The target is a bacterial methyltransferase, possibly just one domain of it.

Target sequence: MTKAEIILWSKLKGKQLNGLKFRRQYGINNYVVDFYCPELRLAIEVDGDVHSYNSRINYDKQRQRDIEALGIKVLRYTNNDVIKNLEGVLNDIITTTSHSPPSQGGDKRKGK

Starting nanobody, numbered sequentially along the chain: QVQLQESGGGLVQAGGSLRLSCAASGRTFSSYRMGWFRQAPGKEREFVTAINGTGSFTNYADSVKGRFTISRDNAKNTAYLQMNSLKPEDTAVYYCAGSTGYYYHSPEFYDYWGQGTQVTVSS

The predicted pose of the binder on its target:
Amino acid sequence: MTKAEIILWSKLKGKQLNGLKFRRQYGINNYVVDFYCPELRLAIEVDGDVHSYNSRINYDKQRQRDIEALGIKVLRYTNNDVIKNLEGVLNDIITTTSHSPPSQGGDKRKGK
Amino acid sequence: QVQLQESGGGLVQAGGSLRLSCAASGRTFSSYRMGWFRQAPGKEREFVTAINGTGSFTNYADSVKGRFTISRDNAKNTAYLQMNSLKPEDTAVYYCAGSTGYYYHSPEFYDYWGQGTQVTVSS
């Protein structure tokens, strides 16, 4: 694991992020994603930010399309995003995927 | 189905400032990730900055960090790029881009593009 992956995992492991279970190095068909949350059907990738990406762009697009075709969302961050803005990355994960709360219709205890 | 229109470009002396706006038409602007890219003549389009739908996450290319600030006003369906301490190297056509996806660094993952606005920084 890269430094950025270690840092992000330290905040995802043990259901630390909103009680969600994340798994590392998770297999999806023929691909392995850095982190995966089954409950949200969410894959998270932490990419290197200095590689020659021209020859990899087509592969990365096809890989992402294949994963998304299974109904899985893909969030992608650079190493620098994680290292230099970890709180922003965690907030983005929460904001992007907390859109469908468990329905608690009729529970209005707060106003009582 | 989103249309994007940039404004605010122009000619400015080095050390100066400009504020670019990206007005979006269509529904659900707050669900779009927005990015700014730029392209100088003869060069590839390069990433400048991006912001998520709520504004809680931003990132910047190293070459502009500390000088440029992305923001958005979801009530006005508009994203902004405040550019300070401009350098001749910042001269380019600036494009705003939007995506419903969750990746913001590479232009090929953005679905919607404006026509661009020219920023020219004279020495």

Every structure and effect described here comes from a computer prediction, not a measurement.

In the F57Y/Y104N variant, the binder's predicted hold on the target is about unchanged. In CDR2, Y57 keeps the phenylalanine's packing against target Y77, D81, G88, V89 and D92, and adds a hydrogen bond to D81. In CDR3, N104 gives up the tyrosine's contact with target Y77 and only grazes D47 and R76. A gain may be offsetting a loss, and neither mutation is kept.

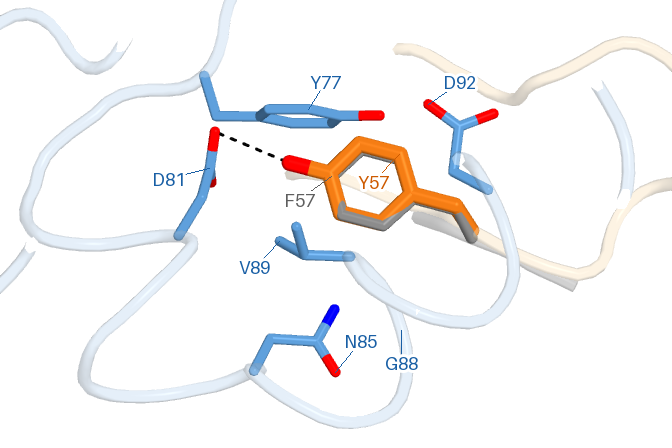
F57Y, with the old side chain in gray, the new one in orange, and target residues including Y77, D81 and D92 in blue. Dashes in these pictures mark polar contacts in a single prediction; only those that persist from model to model count as bonds in the text.

N59V is predicted to bind more tightly than the starting design. This CDR2 asparagine hydrogen-bonds to target D81, which valine hardly reaches. Elsewhere, binder S56 gains a hydrogen bond to target T95, while binder Y104 comes off target Y77. These contacts don't clearly explain the improvement, but N59V is carried forward.

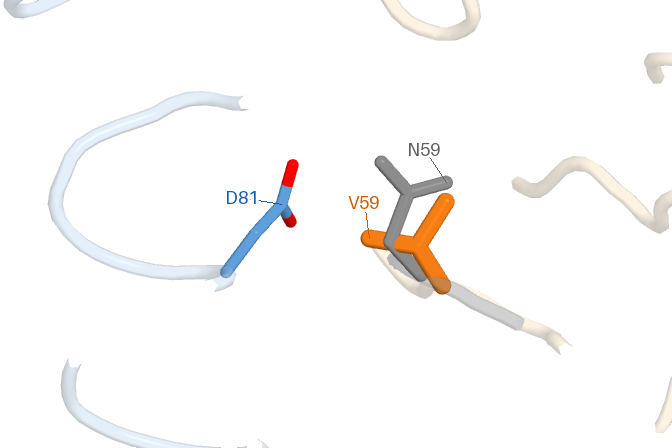
N59V beside target D81.

Relative to the best design so far, E108T/F109T makes the nanobody a poorer binder in the prediction. In CDR3, E108 lies against target I57 and K61, and F109 against target D60 and K61. T108 still meets I57 and makes a backbone hydrogen bond to K61, but T109 only brushes K61. Two short side chains probably cover this target helix less well, and both are dropped.

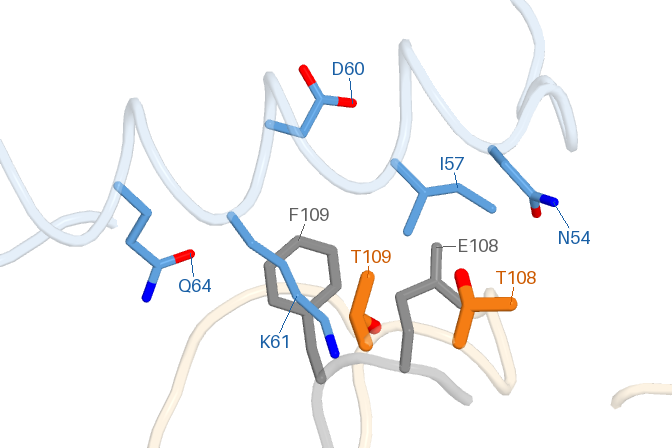
E108T and F109T with target I57, D60 and K61.

If Y103A and H105Y go in together, the variant is expected to roughly match the best design so far. Alanine loses most of the contact between binder position 103 and target R76. Y105 does what the histidine does, resting on target T78 and D81 and hydrogen-bonding to D81, so another polar ring seems acceptable at this CDR3 position. Neither is adopted.

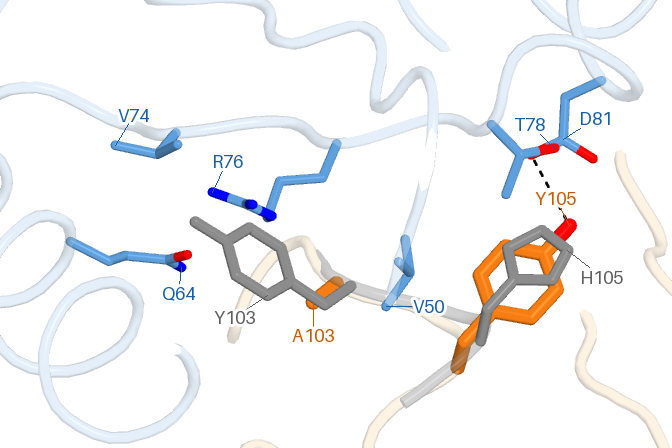
Y103A and H105Y with target R76, T78 and D81.

With T54S and H105G engineered in, the target is predicted to find the nanobody a looser partner. The pair removes a methyl group from CDR2's T54, which touches target T95, and the whole H105 side chain from its site on target T78 and D81. The variant can't be placed reliably, so lost packing is only a plausible explanation. Both are discarded.

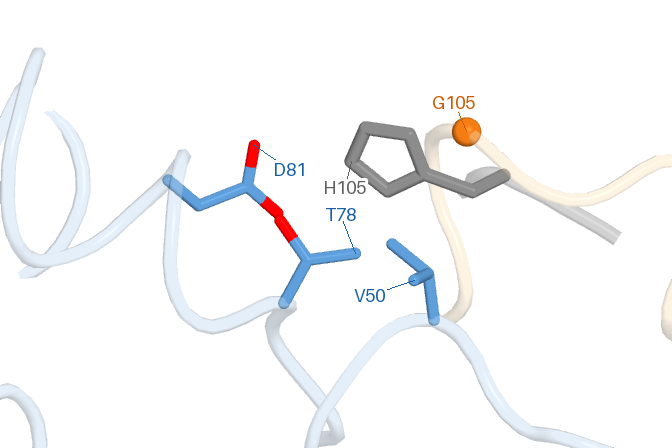
H105G near target V50, T78 and D81.

In the N52K/Y102N variant, the modelled hold on the target is far weaker. Beforehand, N52 in CDR2 hydrogen-bonds to target D92, while Y102 in CDR3 sits against target V74, L75 and T96 and pairs its backbone with that of R76. Lysine might look like a good partner for an aspartate, but no dependable binding geometry emerges, and the two effects can't be separated. The pair is rejected.

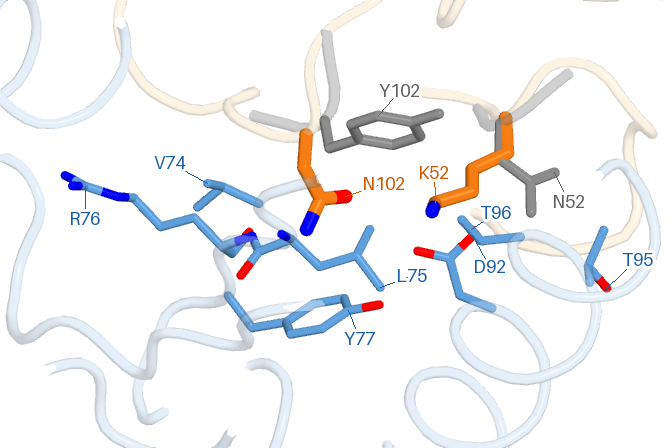
N52K and Y102N laid onto the earlier design's pose, with target L75, R76 and D92.

For G101T/S106V, the prediction is tighter binding than the best design so far. Neither original CDR3 residue has a consistent target contact. Now T101 just reaches target Q64, and V106 nestles against target Y53 and I57. The new hydrophobic contact is an appealing explanation, though neither mutation is tested alone. Both join N59V.

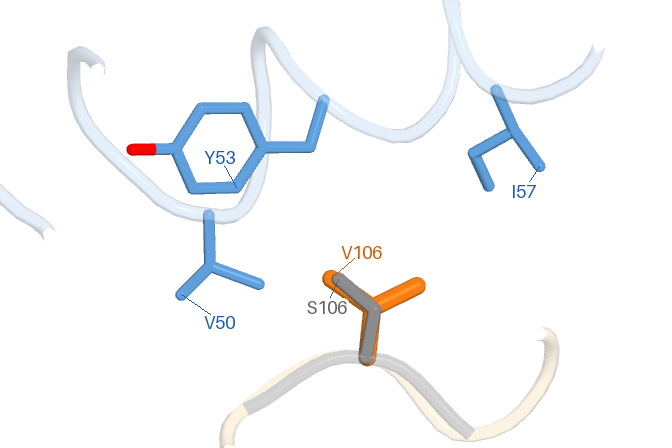
S106V with target V50, Y53 and I57.

Compared with that updated design, Y103R gives a roughly equivalent predicted binder. The tyrosine leans on target R76. Arginine keeps that contact and adds salt bridges to target D47 and D60, but it also brings its positive charge close to R76. Repulsion and the cost of shedding water may cancel the attraction, and Y103 stays.

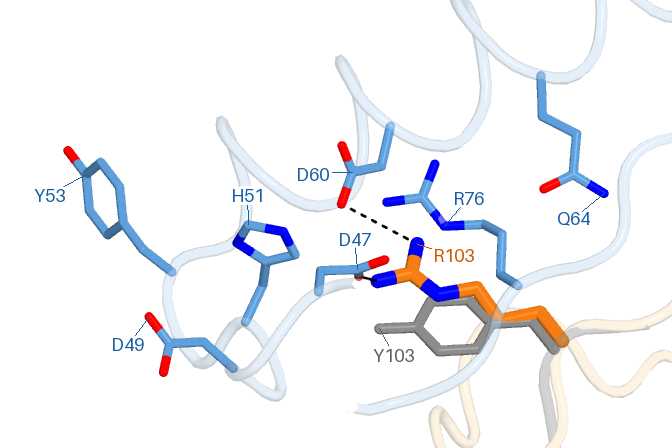
Y103R among target D47, D60 and R76.

If S56R and Y104F are introduced, the best design so far is expected to remain the better binder. In that design, S56 in CDR2 hydrogen-bonds to target T95, and Y104 to target D92. Both bonds disappear along with the hydroxyls, leaving R56 skimming target T95 and F104 skimming target R76 and D92. Either change could carry the cost, and neither is kept.

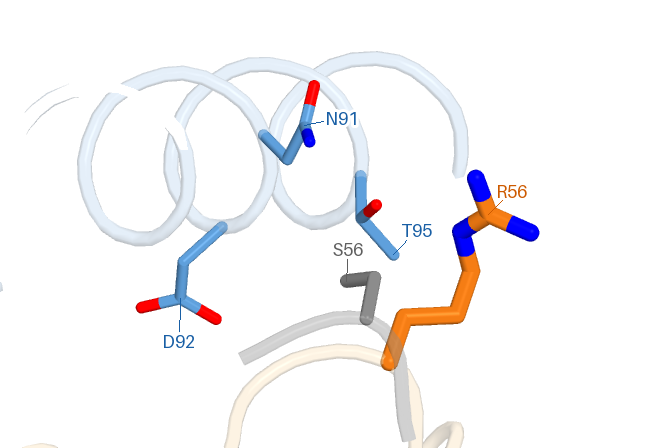
S56R near target N91, D92 and T95.

Put N52Y and Y102E into the nanobody, and the target gets a far looser predicted partner. A bulky ring replaces the asparagine that bonds to target D92, and a carboxylate replaces the ring lying along target K73 and L75. Crowding or a poorly placed charge could be responsible, but the complex is too uncertain to tell. Both are dropped.

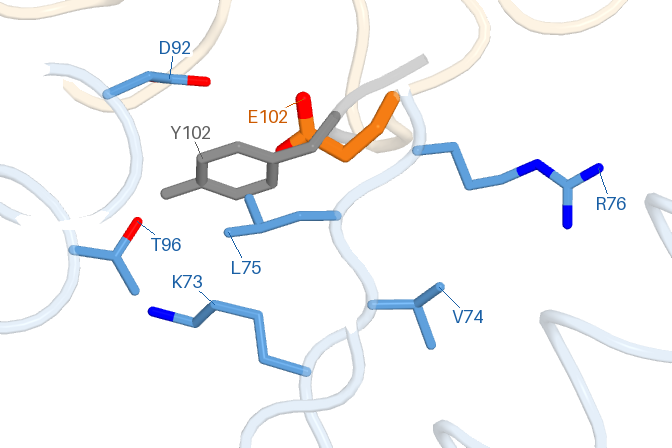
Y102E laid onto the earlier design's pose, with target K73, L75 and R76.

In the Y103K variant, the computed grip on the target is far weaker. The ring against target R76 is gone, and there is no trustworthy placement from which to read new contacts. Since arginine is tolerated here, positive charge alone doesn't explain the drop. Perhaps a flat guanidinium can lie against R76 in a way that lysine's compact charge cannot. Y103 is retained.

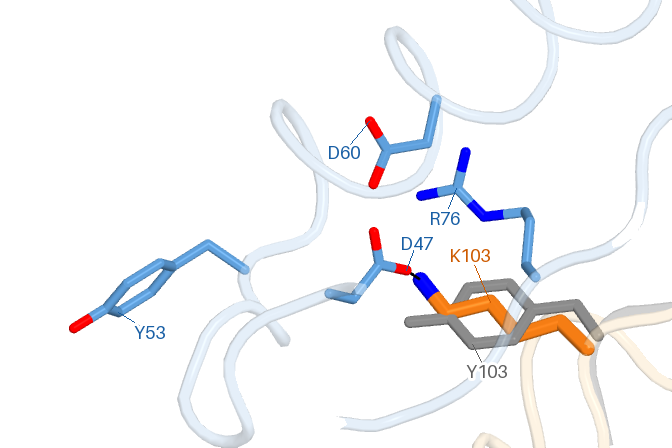
Y103K with target D47, Y53, D60 and R76.

Relative to the best design so far, Y103R/E108S is modelled as a poorer binder. R103 again forms salt bridges with target D47 and D60. S108 keeps the backbone hydrogen bond to target K61 but loses the glutamate's packing against target I57. Because Y103R alone is about neutral, the result points to E108S, probably through its shorter reach. The pair is set aside.

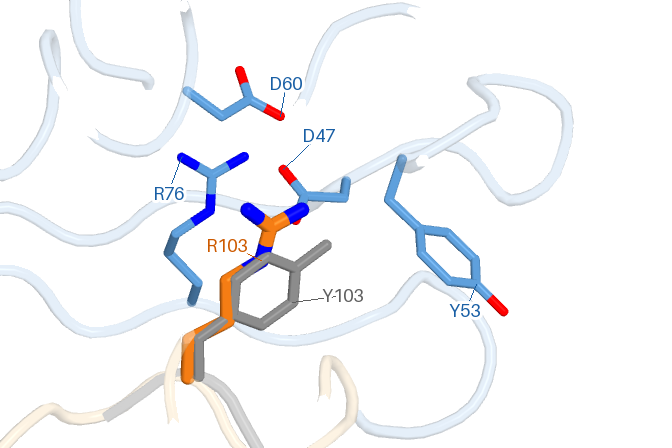
Y103R beside target D47, Y53, D60 and R76.

If Y103G and Y104L go ahead, the best design so far is still predicted to bind better. Neither new residue keeps a steady contact, so the packing against target R76 and the Y104 hydrogen bond to target D92 are lost. Binder Y102 also loses its backbone pairing with target R76, which suggests a disturbance of the CDR3 main chain. Binder R33 gains a salt bridge to target D92, apparently too little to compensate, and both tyrosines stay.

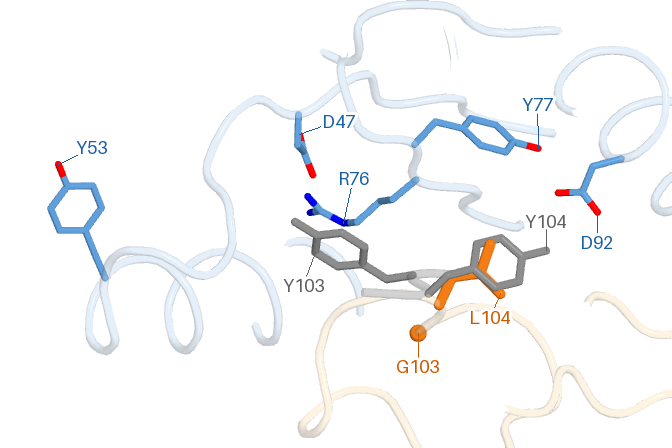
Y103G and Y104L with target R76, Y77 and D92.

With S56V and Y102V built in, the target is predicted to find the nanobody a far tighter partner. V56 trades the hydrogen bond to target T95 for packing against target N91. V102 gives up the ring's contacts with target K73 and L75 but preserves the backbone pairing with R76.

Meanwhile, R33 in CDR1 gains contact with target L75, plus a salt bridge to D92 and a hydrogen bond to its backbone. Valine suits strand-like geometry, and its smaller size at 102 may make room for R33, though the credit belongs to the pair. Both are carried forward.

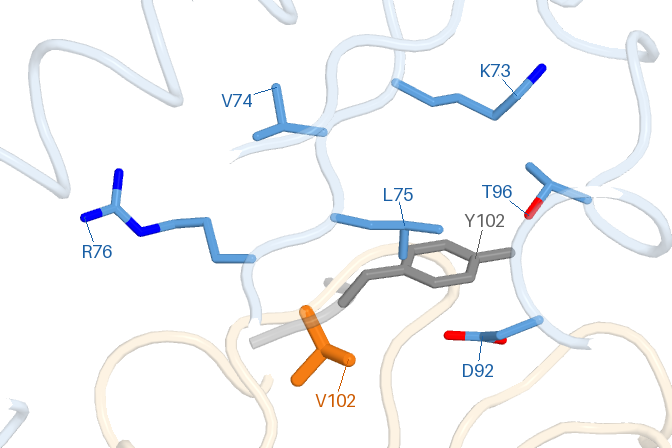
Y102V with target K73, L75, R76 and D92.

In the R33Y/V59S variant, the predicted hold is far weaker. Y33 manages a hydrogen bond to target D92 but lacks arginine's salt bridge and its contacts with target L75 and T96. Binder N52 and T54 also lose their hydrogen bonds to target N91. S59 bonds to target D81, as the less favorable starting asparagine does. The lost charge pairing is a reasonable suspect, but both mutations may contribute, and neither is kept.

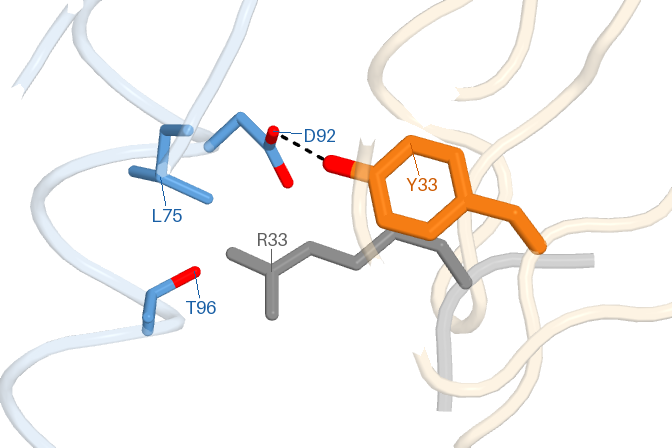
R33Y with target L75, D92 and T96.

H105N alone is predicted to bind far more loosely than the best design so far. The histidine fits against target V50, T78 and D81 and hydrogen-bonds to D81, whereas asparagine finds no lasting contact. Farther off, binder R33 comes away from target L75, and binder T58 loses its backbone hydrogen bond to target N85. Given the earlier tolerance of tyrosine, this site seems to need a ring's reach and surface. H105 stays.

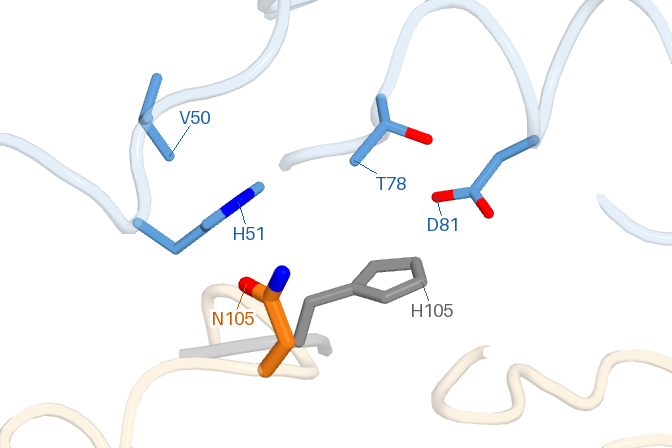
H105N near target V50, H51, T78 and D81.

Against the best design so far, H105N/P107A also makes a far poorer predicted binder. N105 only grazes target T78, and position 107 in CDR3 has no steady contact as either proline or alanine. Binder R33 again loses target L75. H105N is enough to cause a large drop, and removing the nearby proline offers no rescue, so both are rejected.

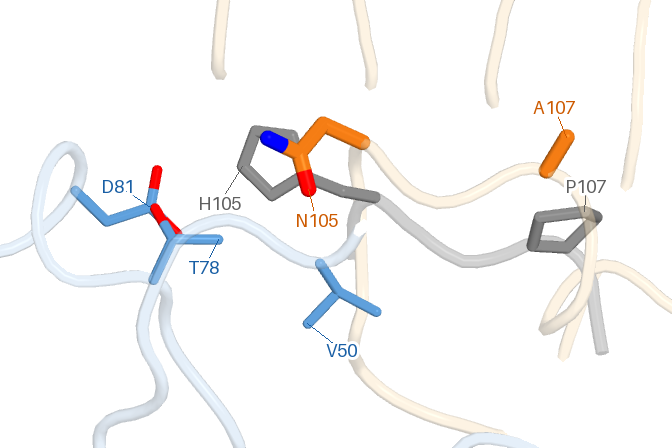
H105N and P107A with target V50, T78 and D81.

The best design overall carries S56V, N59V, G101T, Y102V and S106V, and is predicted to bind far better than the start, with a confidently modelled interface.

Final sequence: QVQLQESGGGLVQAGGSLRLSCAASGRTFSSYRMGWFRQAPGKEREFVTAINGTGVFTVYADSVKGRFTISRDNAKNTAYLQMNSLKPEDTAVYYCAGSTTVYYHVPEFYDYWGQGTQVTVSS

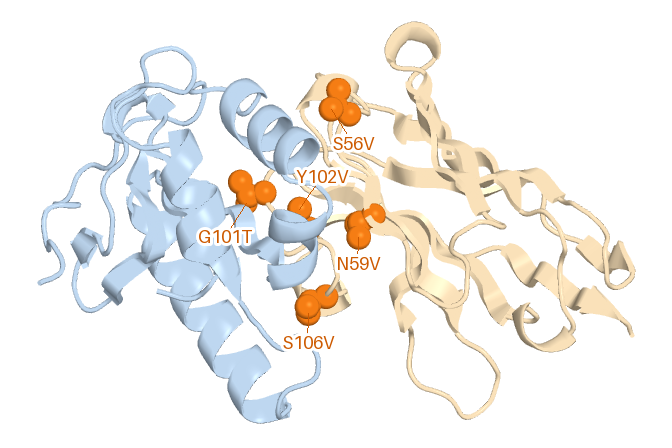
The whole final complex, with the target in pale blue, the binder in pale orange, and side chains that differ from the start as orange spheres.

The predictions favor a binder that surrounds target D92 with polar partners: arginine at 33 for the salt bridge, with hydrogen bonds from N52 and Y104. Nearby, they favor an aromatic ring at binder position 57 over target Y77, G88 and V89, and a hydrogen-bonding ring at 105 against target T78 and D81. CDR3 does best with its backbone paired to target R76 through position 102, and with long or bulky side chains at 108 and 109 covering the target helix around I57 and K61.

Compact beta-branched residues are favored at binder positions 56, 59, 101, 102 and 106, although only N59V is tested alone. The changes to avoid are lysine at 103, small residues at 105 or 108, and the paired mutations that replace R33, strip both rings from 103 and 104, or combine a larger residue at 52 with asparagine or glutamate at 102. Extra salt bridges don't guarantee better predicted binding, as arginine at 103 shows beside the target's own R76.